# Design review: a binder for a PaaI family thioesterase

The target is a PaaI family thioesterase from Rubrobacter; the sequence shown may be one domain of it.

Target sequence: MPPSDLPDPGGAARALGIELQEASRERAIASMDIGERHLGPDGALDWGALVSLSWAAARAGACFNRSPSRATRPSGLDARHPRPARAGQTLTATATPRYVGLDRQLWEVEVRDEGGSLVCACRCDFGPEPGQTR

Starting binder sequence: GYSLVGRTFTIYDEDGNPYSLTVYFLQNDDNPDEIEPVFAAVMDLREDPDEGRVSVYPAYFDPDIDPNTVVVRVRLSGEEQVVYISVDDLINN

Computed backbone of the complex, before any changes:
Amino acid sequence: MPPSDLPDPGGAARALGIELQEASRERAIASMDIGERHLGPDGALDWGALVSLSWAAARAGACFNRSPSRATRPSGLDARHPRPARAGQTLTATATPRYVGLDRQLWEVEVRDEGGSLVCACRCDFGPEPGQTR
Amino acid sequence: GYSLVGRTFTIYDEDGNPYSLTVYFLQNDDNPDEIEPVFAAVMDLREDPDEGRVSVYPAYFDPDIDPNTVVVRVRLSGEEQVVYISVDDLINN
Repeated sequence: MPPSDLPDPGGAARALGIELQEASRERAIASMDIGERHLGPDGALDWGALVSLSWAAARAGACFNRSPSRATRPSGLDARHPRPARAGQTLTATATPRYVGLDRQLWEVEVRDEGGSLVCACRCDFGPEPGQTR
Repeated sequence: GYSLVGRTFTIYDEDGNPYSLTVYFLQNDDNPDEIEPVFAAVMDLREDPDEGRVSVYPAYFDPDIDPNTVVVRVRLSGEEQVVYISVDDLINN
């Protein structure tokens, strides 16, 4: 598939160096090398960076389901029990669908370090763009 | 280029229970007054931080509202609330 067919990961993803590695209707993978720009005041990985990585992966997969699903707009995300991550590590987010309907998608994301240890698990919700027809 | 920036506020549900709201926005490195909201993260301040739970909602400019006001629609204790935050509060504390 030509590179121009991959979804644009967005400005937050570019600001954080998030790279989309693959995307399809059934899976999307994004990665992020942790540096100082990703850390909070306590030196631990900031929630905003983690969320941005997770949403970038999930949104790519959701967008590949655009026909027939209209639910490609992020509407919410729930994350639980993050484990610490630090500068110098690379995180990989793997997104897989739990539900793909016409007006709703739910994607699960697992974020793992280079050793495969789970850093965070998220559920990402998607709904239709405002003004889209059913 | 752009940087992803977060600014944290305390908000309250209808019963007075405290939550943190961190609004994340893109900020132009060469023009700090130019920002684009992305999302907001909400944490219940009564919960054990070690159990870490975050609910995330879109943050946006509403075309029917002042262009200097960021809107976040959140759910606190099962109730929807709309939070309005000025751009000045995001960038100037």

Every structure and every binding outcome described here is computed, not measured.

## Strands 2 and 3 against the target's helices

The first mutant carries two substitutions in the starting design, which serves as the reference: Leu26 to Phe on strand 2 and Phe39 to Trp on strand 3. It is predicted to weaken binding by a large margin. In the reference, Leu26 rests on the target's Gly11 and Ala12, and Phe39 fills a site formed by the target's Gly48, Val51 and Trp55. The mutant gives no reliable model of the complex, so its new contacts cannot be read. Both new side chains are bulkier, and they may simply not fit.

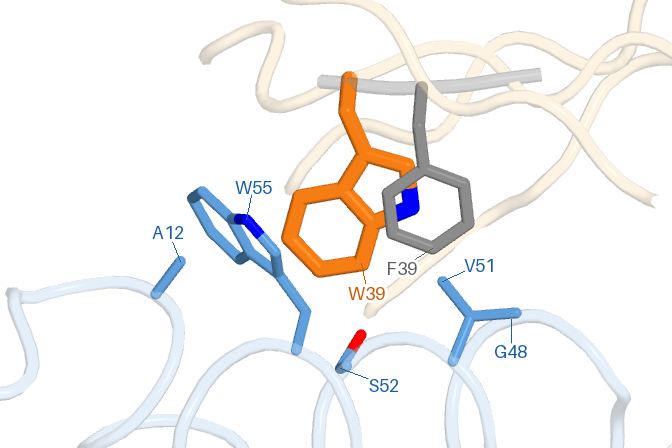
Close-up of Phe39 to Trp, with target residues Gly48, Val51 and Trp55 among those drawn. Throughout, dashed lines are the polar contacts of just the one model drawn; the discussion ignores those that don't recur across predictions.

The next mutant combines Ser3 to Ala on strand 1 with Val54 to Asp on strand 4. It is a much poorer predicted binder, and the reference stands. Ser3 only grazes the target's Ala15, and Ala3 loses even that. Asp54 keeps Val54's packing on the target's Trp47 and its backbone pairing with Ala79, and adds a hydrogen bond to Trp47. Elsewhere, the binder's Tyr24 loses its hydrogen bond to the target's Asp46. A likely cost is placing a charge where a greasy side chain had covered an aromatic one.

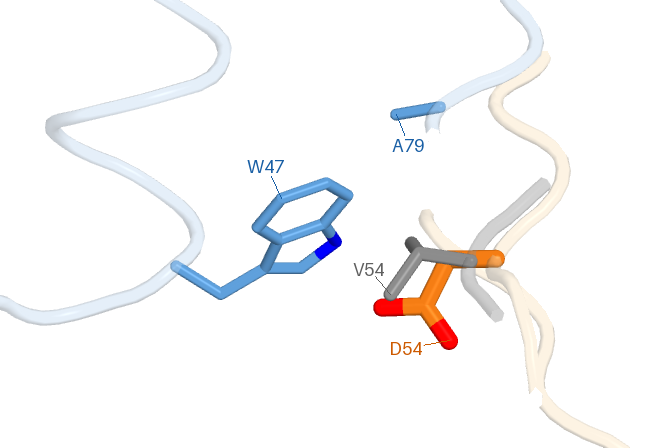
Close-up of Val54 to Asp, with target residues Trp47 and Ala79.

Another mutant changes Tyr24 to Met on strand 2 and Tyr57 to Leu on strand 4. Its affinity is expected to be greatly reduced. In the reference, Tyr24 hydrogen-bonds to the target's Asp46 and to the backbone of Gly48 while packing on both residues; Tyr57 has only slight contact with the target's Trp55. The mutant's pose is too uncertain to interpret, but methionine has no hydroxyl group with which to replace Tyr24's hydrogen bonds, a probable part of the loss.

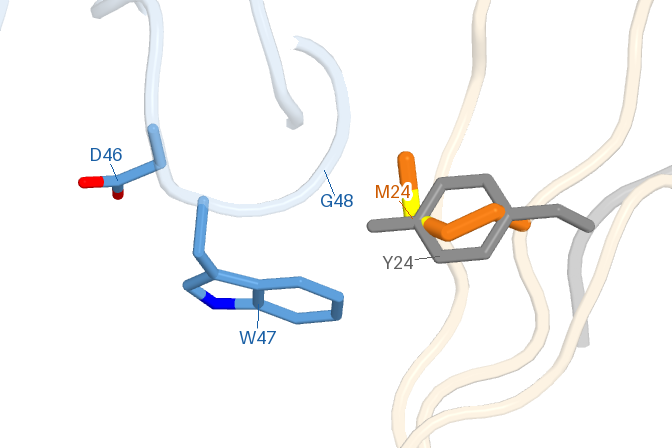
Close-up of Tyr24 to Met, with target residues Asp46, Trp47 and Gly48.

## The 51–53 loop and strand 4

Here the substitutions are Arg53 to Glu in the loop and Pro58 to Glu on strand 4. The mutant is predicted to weaken binding, and the reference is kept. Arg53 packs on the target's Arg80 despite their like charges; Glu53 forms a salt bridge with Arg80 instead. Pro58 packs on the target's Ser75, whereas Glu58 reaches Arg73, with a salt bridge, and Pro74. Two new salt bridges do not rescue the design, perhaps partly because Glu53 also sits near the target's negatively charged Asp78.

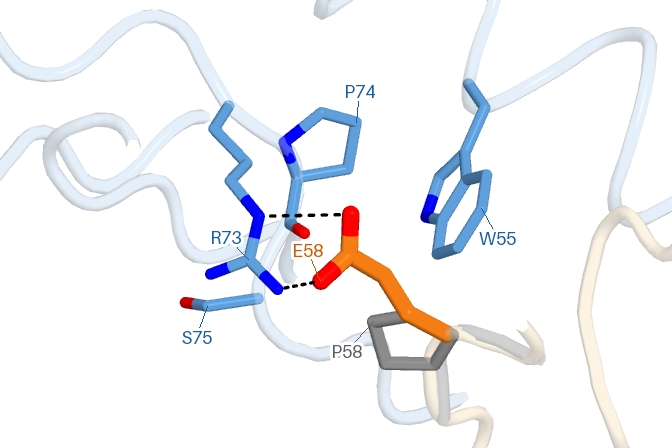
Close-up of Pro58 to Glu, with target residues Arg73, Pro74 and Ser75 among those drawn.

Glu51 to Val, in the same loop, is paired with Asp88 to Ser on the binder's helix. This mutant is a poorer predicted binder than the reference. Glu51 uses its backbone to hydrogen-bond to the target's His81, and Val51 holds no lasting contact. Residue 88 is away from the target in both versions. The lost hydrogen bond is the only visible change at these two positions, though the pair leaves its share of the effect unproven.

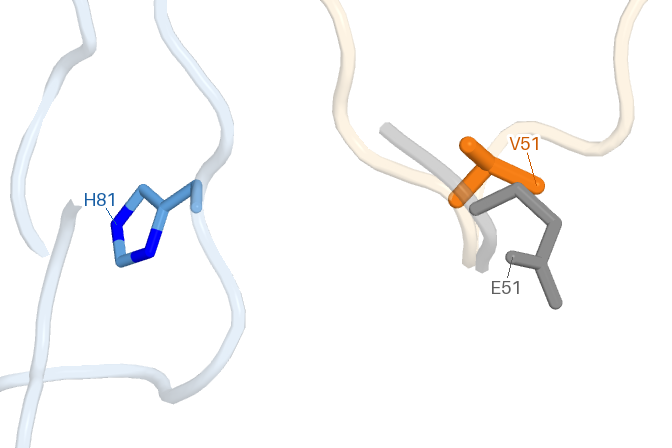
Close-up of Glu51 to Val, with target residue His81.

Leu26 to Glu now comes together with Arg53 to Asn. The mutant is expected to reduce affinity severely. Leu26 had covered the target's Gly11 and Ala12, and Arg53 had packed on its Arg80; neither replacement can be placed with confidence. Glutamate probably suits the small, nonpolar surface at Gly11 and Ala12 badly, because its charge gains nothing there.

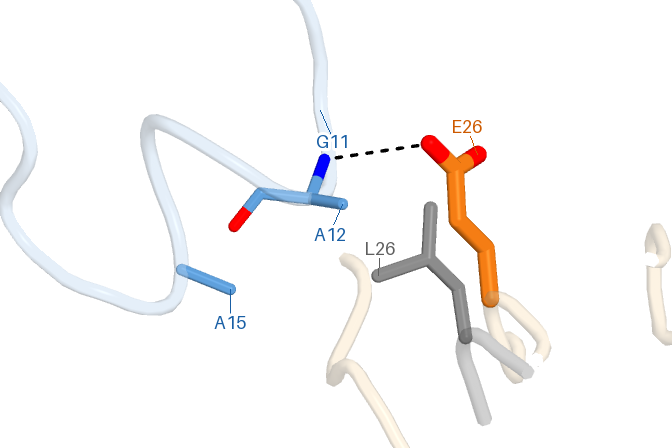
Close-up of Leu26 to Glu, with target residues Gly11, Ala12 and Ala15.

On strand 4, one mutant joins Val54 to Gly with Pro58 to Trp. It is predicted to bind far more weakly than the reference. Gly54 preserves the backbone pairing with the target's Ala79 but, having no side chain, gives up the packing on Trp47. Trp58 leaves Ser75 for the target's Pro7 and Pro74, and the whole binder settles in a shifted position. The lost cover over Trp47 may contribute, as may the bulk of Trp58; the pair does not separate them.

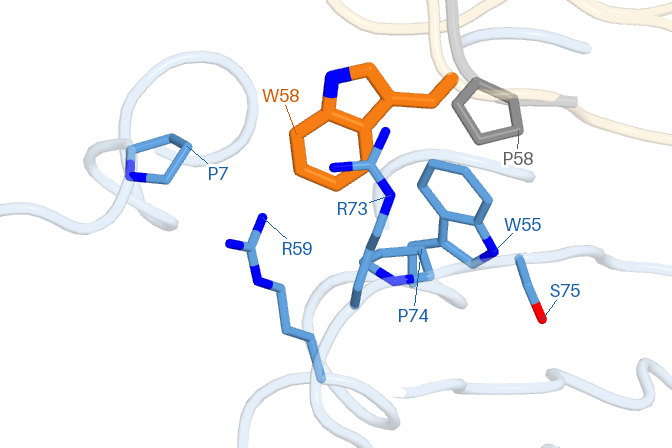
Close-up of Pro58 to Trp, with target residues Pro7, Pro74 and Ser75 among those drawn.

Leu26 to Ala and Pro58 to Ser both shorten or simplify a side chain. Together they make a much poorer predicted binder. The reference contacts at stake are Leu26 with the target's Gly11 and Ala12, and Pro58 with its Ser75. No dependable pose emerges to show what replaces them, but alanine offers less nonpolar surface than leucine, which may matter.

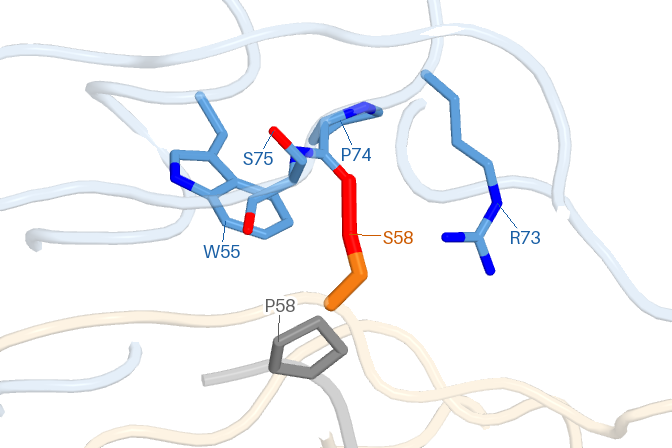
Close-up of Pro58 to Ser, with target residues Arg73, Pro74 and Ser75 among those drawn.

## Strand 1 and the neighboring strands

Ser3 to Ala returns, this time beside Leu4 to Val on strand 1. Binding is predicted to weaken greatly. Leu4 packs on the target's Leu16, while Ser3 makes only marginal contact with Ala15. The mutant's model is too uncertain to say how either new residue sits. Valine is smaller than leucine and may cover Leu16 less fully.

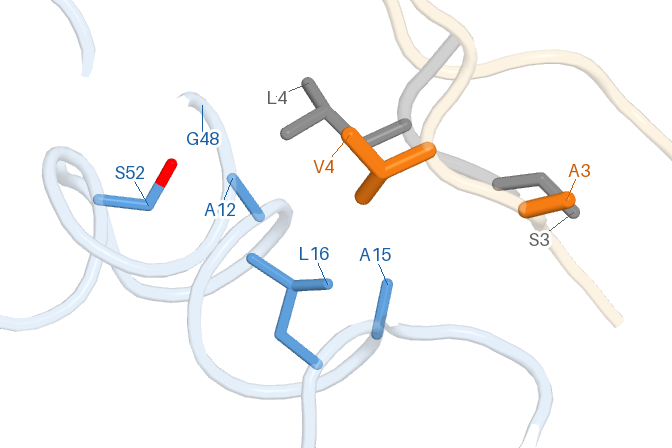
Close-up of Ser3 to Ala and Leu4 to Val, with target residues Ala15 and Leu16 among those drawn.

Tyr24 to Phe removes little more than a hydroxyl group; Glu51 to Asp shortens an acid by one carbon. The mutant carrying both is expected to have far lower affinity. Phe24 still packs, now on the target's Trp47 and Gly48, but both of Tyr24's hydrogen bonds, to Asp46 and to the Gly48 backbone, are gone. Residue 51 also loses its backbone hydrogen bond to the target's His81, leaving a fleeting contact. These lost polar contacts plausibly explain the drop jointly.

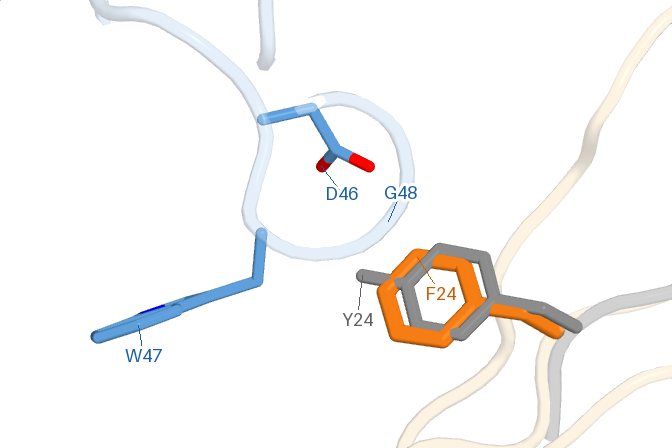
Close-up of Tyr24 to Phe, with target residues Asp46, Trp47 and Gly48.

Tyr24 to Met is modelled again, now with Val38 to Ile on strand 3. This, too, is a far poorer predicted binder than the reference. Val38 has only a light touch on the target's Ala12, so Tyr24, with its two hydrogen bonds, has more to lose. The mutant's own contacts remain unresolved, and the effect of Ile38 cannot be judged separately.

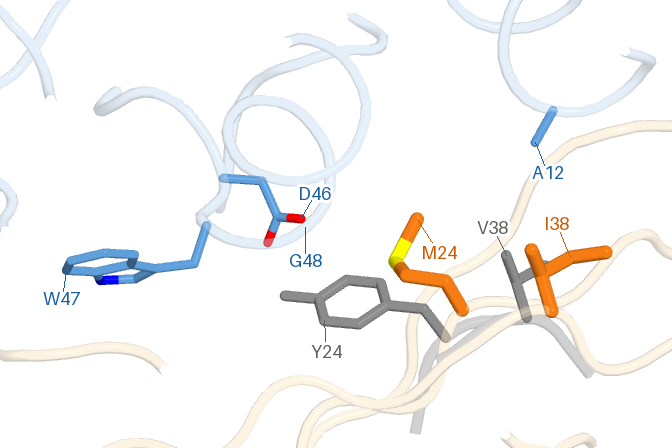
Close-up of Tyr24 to Met and Val38 to Ile, with target residues Ala12, Asp46 and Gly48 among those drawn.

The next pair is Arg53 to Lys in the loop and Val56 to Leu on strand 4. It is predicted to cost a great deal of binding. Val56 packs on the target's Val51, Trp55 and Leu77 and pairs with Leu77 through the backbone. Lys53 retains the positive charge that Arg53 holds near the target's Arg80, so it offers no obvious relief. With no trustworthy pose, the cause stays open; the larger leucine may crowd its site.

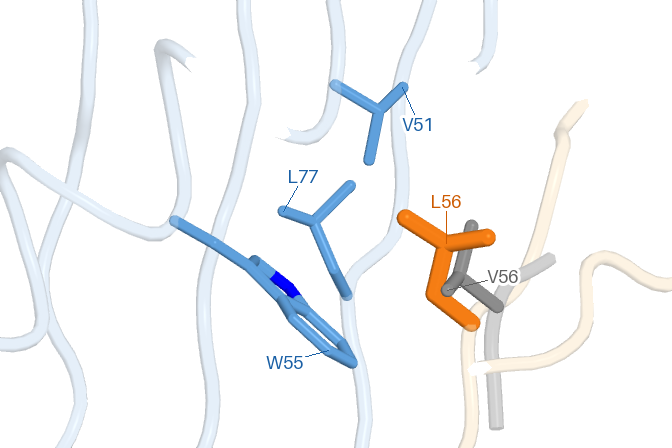
Close-up of Val56 to Leu, with target residues Val51, Trp55 and Leu77.

Tyr24 to Leu and Leu26 to Tyr shift the tyrosine two places along strand 2. The mutant is expected to lose much of its affinity. Leu24 cannot make the side-chain hydrogen bonds that Tyr24 makes to the target's Asp46 and Gly48 backbone, and Tyr26 brings a larger, polar-tipped ring to Gly11 and Ala12. The model does not settle on a clear arrangement, so these remain probable reasons.

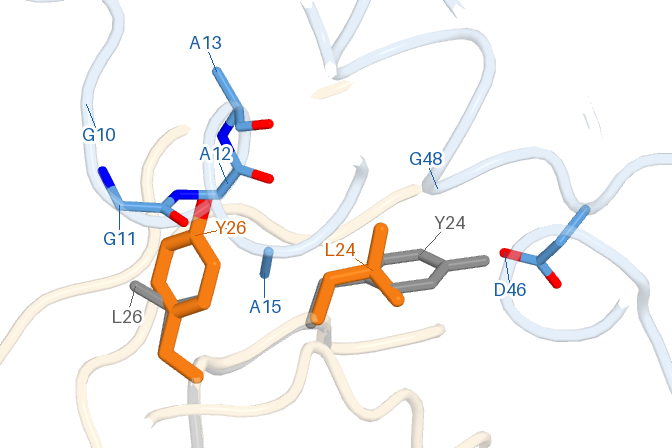
Close-up of Tyr24 to Leu and Leu26 to Tyr, the variant laid onto the earlier design's pose, with target residues Gly11, Ala12, Asp46 and Gly48 among those drawn.

Leu4 to Asp is combined with Gly52 to Val in the loop. Binding is predicted to be much weaker, and the reference is still the starting design. Leu4 meets the target's Leu16, and Gly52 pairs backbone to backbone with His81. What becomes of these contacts is unclear in the mutant, but a charged aspartate is a poor match for leucine.

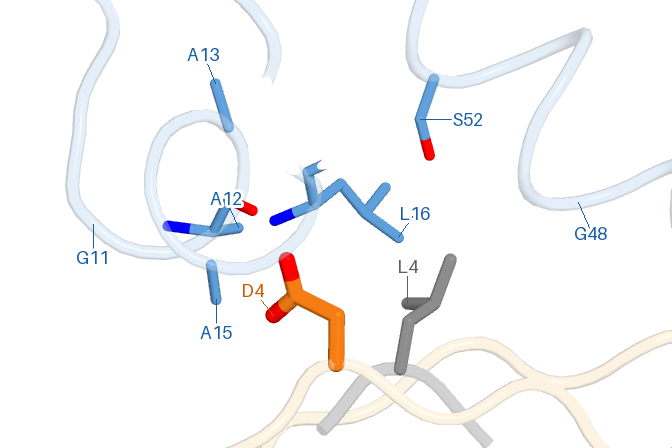
Close-up of Leu4 to Asp, with target residues Leu16 and Gly48 among those drawn.

## Residues 41 and 53

Ala41 to Val on strand 3 and Arg53 to Trp in the loop make up the next mutant. It is a better predicted binder, and both substitutions carry forward into a new reference. Ala41 has no lasting contact; Val41 lightly meets the target's Trp47 and Val51. Trp53 replaces Arg53's packing on Arg80 with a broader contact across the target's Asp78, Ala79 and Arg80, and Val54 now packs on Ala79 too. A large, uncharged ring probably suits this site better than a positive charge beside Arg80, though the two substitutions are not tested apart.

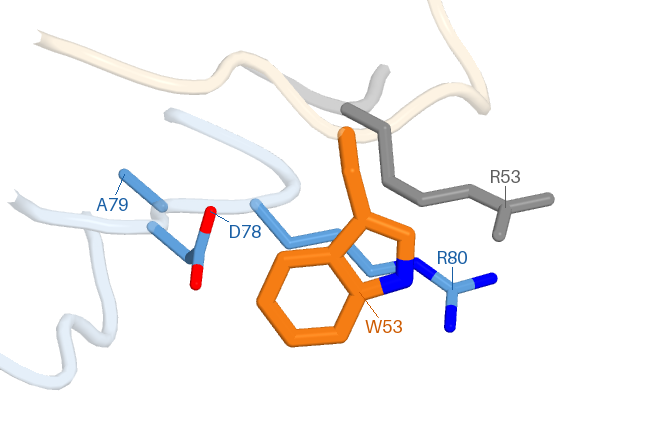
Close-up of Arg53 to Trp, with target residues Asp78, Ala79 and Arg80.

## Residues 2 and 26 near the target's first helix

Built on that reference, the next mutant has Tyr2 to Glu on strand 1 and Leu26 to Val on strand 2. It is predicted to strengthen binding further, so both substitutions join the reference. Tyr2 merely brushes the target's Ala15, while Glu2 forms a salt bridge with Arg14, a sensible pairing of opposite charges. Val26 retains Leu26's packing on Gly11 and Ala12. The new salt bridge is the clearest gain, but the pair does not show how much each change contributes.

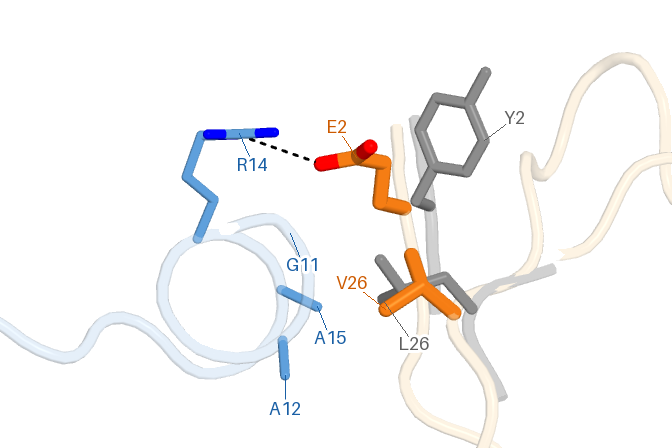
Close-up of Tyr2 to Glu and Leu26 to Val, with target residues Gly11, Ala12, Arg14 and Ala15.

## Residues 4 and 39 at the helix surface

Leu4 to Ile and Phe39 to Met are tried on the updated reference. The mutant is expected to bind much less tightly. Ile4 still packs on the target's Leu16 but loses Gly48; Met39 keeps Gly48, Val51 and Trp55 but loses Ser52. The binder's Val41 also gives up its packing on Trp47. Losing the aromatic ring at position 39 may hurt, yet these modest contact changes do not fully account for so large a drop.

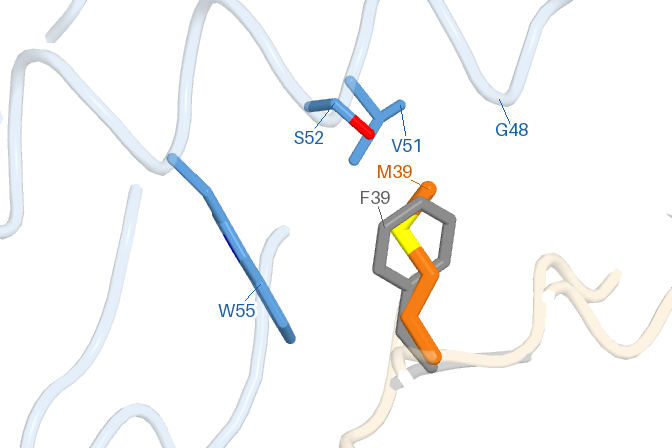
Close-up of Phe39 to Met, with target residues Gly48, Val51, Ser52 and Trp55.

## Residues 52 and 54 at the strand edge

Gly52 to Glu and Val54 to Met come next. Together they make a poorer predicted binder, and the reference is unchanged. Gly52 has slight contact with the target's Ala79 and Arg80; Glu52 gains packing and a backbone pairing with His81. Met54 keeps every contact of Val54: packing on Trp47 and Ala79, and the backbone pairing with Ala79. Val41 loses its packing on Trp47, but the contacts as a whole do not explain the result.

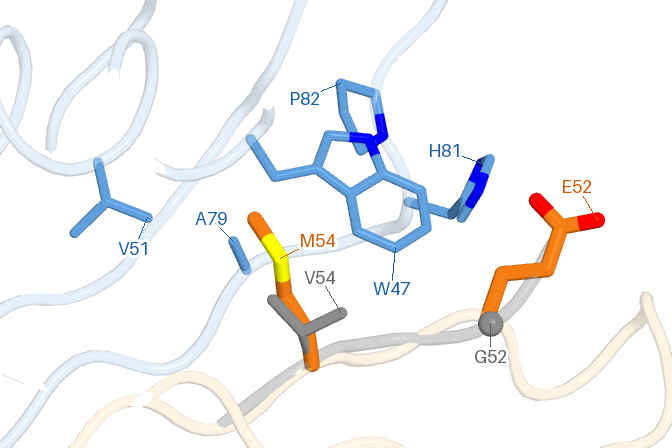
Close-up of Gly52 to Glu and Val54 to Met, with target residues Trp47, Ala79 and His81 among those drawn.

## The best design

The best design is the reference carrying Tyr2 to Glu, Leu26 to Val, Ala41 to Val and Arg53 to Trp. It is a better predicted binder than the starting design, and its modelled interface is confident.

Final binder sequence: GESLVGRTFTIYDEDGNPYSLTVYFVQNDDNPDEIEPVFAVVMDLREDPDEGWVSVYPAYFDPDIDPNTVVVRVRLSGEEQVVYISVDDLINN

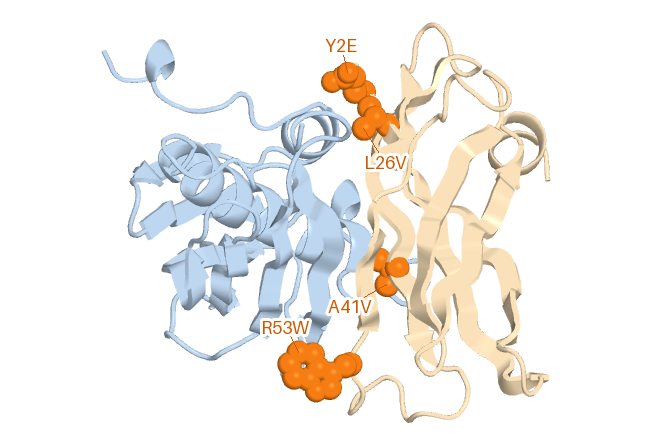
The whole final complex, with the target in pale blue, the binder in pale orange, and the side chains that differ from the start (Glu2, Val26, Val41 and Trp53) as orange spheres.

## What this target wants from a binder

The predictions favor a mostly nonpolar face against the target's helices, with a few well-placed polar contacts. Leu4 covers Leu16 and Gly48, and Phe39 covers Gly48, Val51, Ser52 and Trp55. Every replacement tried at either position belongs to a much weaker predicted binder, so both are best kept. At position 26, a medium-sized nonpolar residue suits Gly11 and Ala12: valine appears in the best design, while alanine, glutamate and the large aromatics appear only in poorer ones.

Tyr24 deserves protection. Phenylalanine, leucine and methionine all lack its hydroxyl group, and every mutant carrying one is predicted to be much worse. On strand 4, the predictions favor valine at 54 and 56, against Trp47 and Ala79 and against Val51, Trp55 and Leu77. They also favor keeping Pro58, which packs on Trp55 and Ser75 in the best design.

Charge pays off selectively. An acid at position 2 can pair with Arg14, but the acids tried at 4, 26, 53, 54 and 58 all come in poorer designs, even where new salt bridges form. At position 53, a broad aromatic residue is favored over arginine, lysine, glutamate or asparagine. Glu51 and Gly52 are safest left alone.

Since every mutant here changes two residues at once, these preferences belong to combinations, and single substitutions would be needed to assign credit or blame.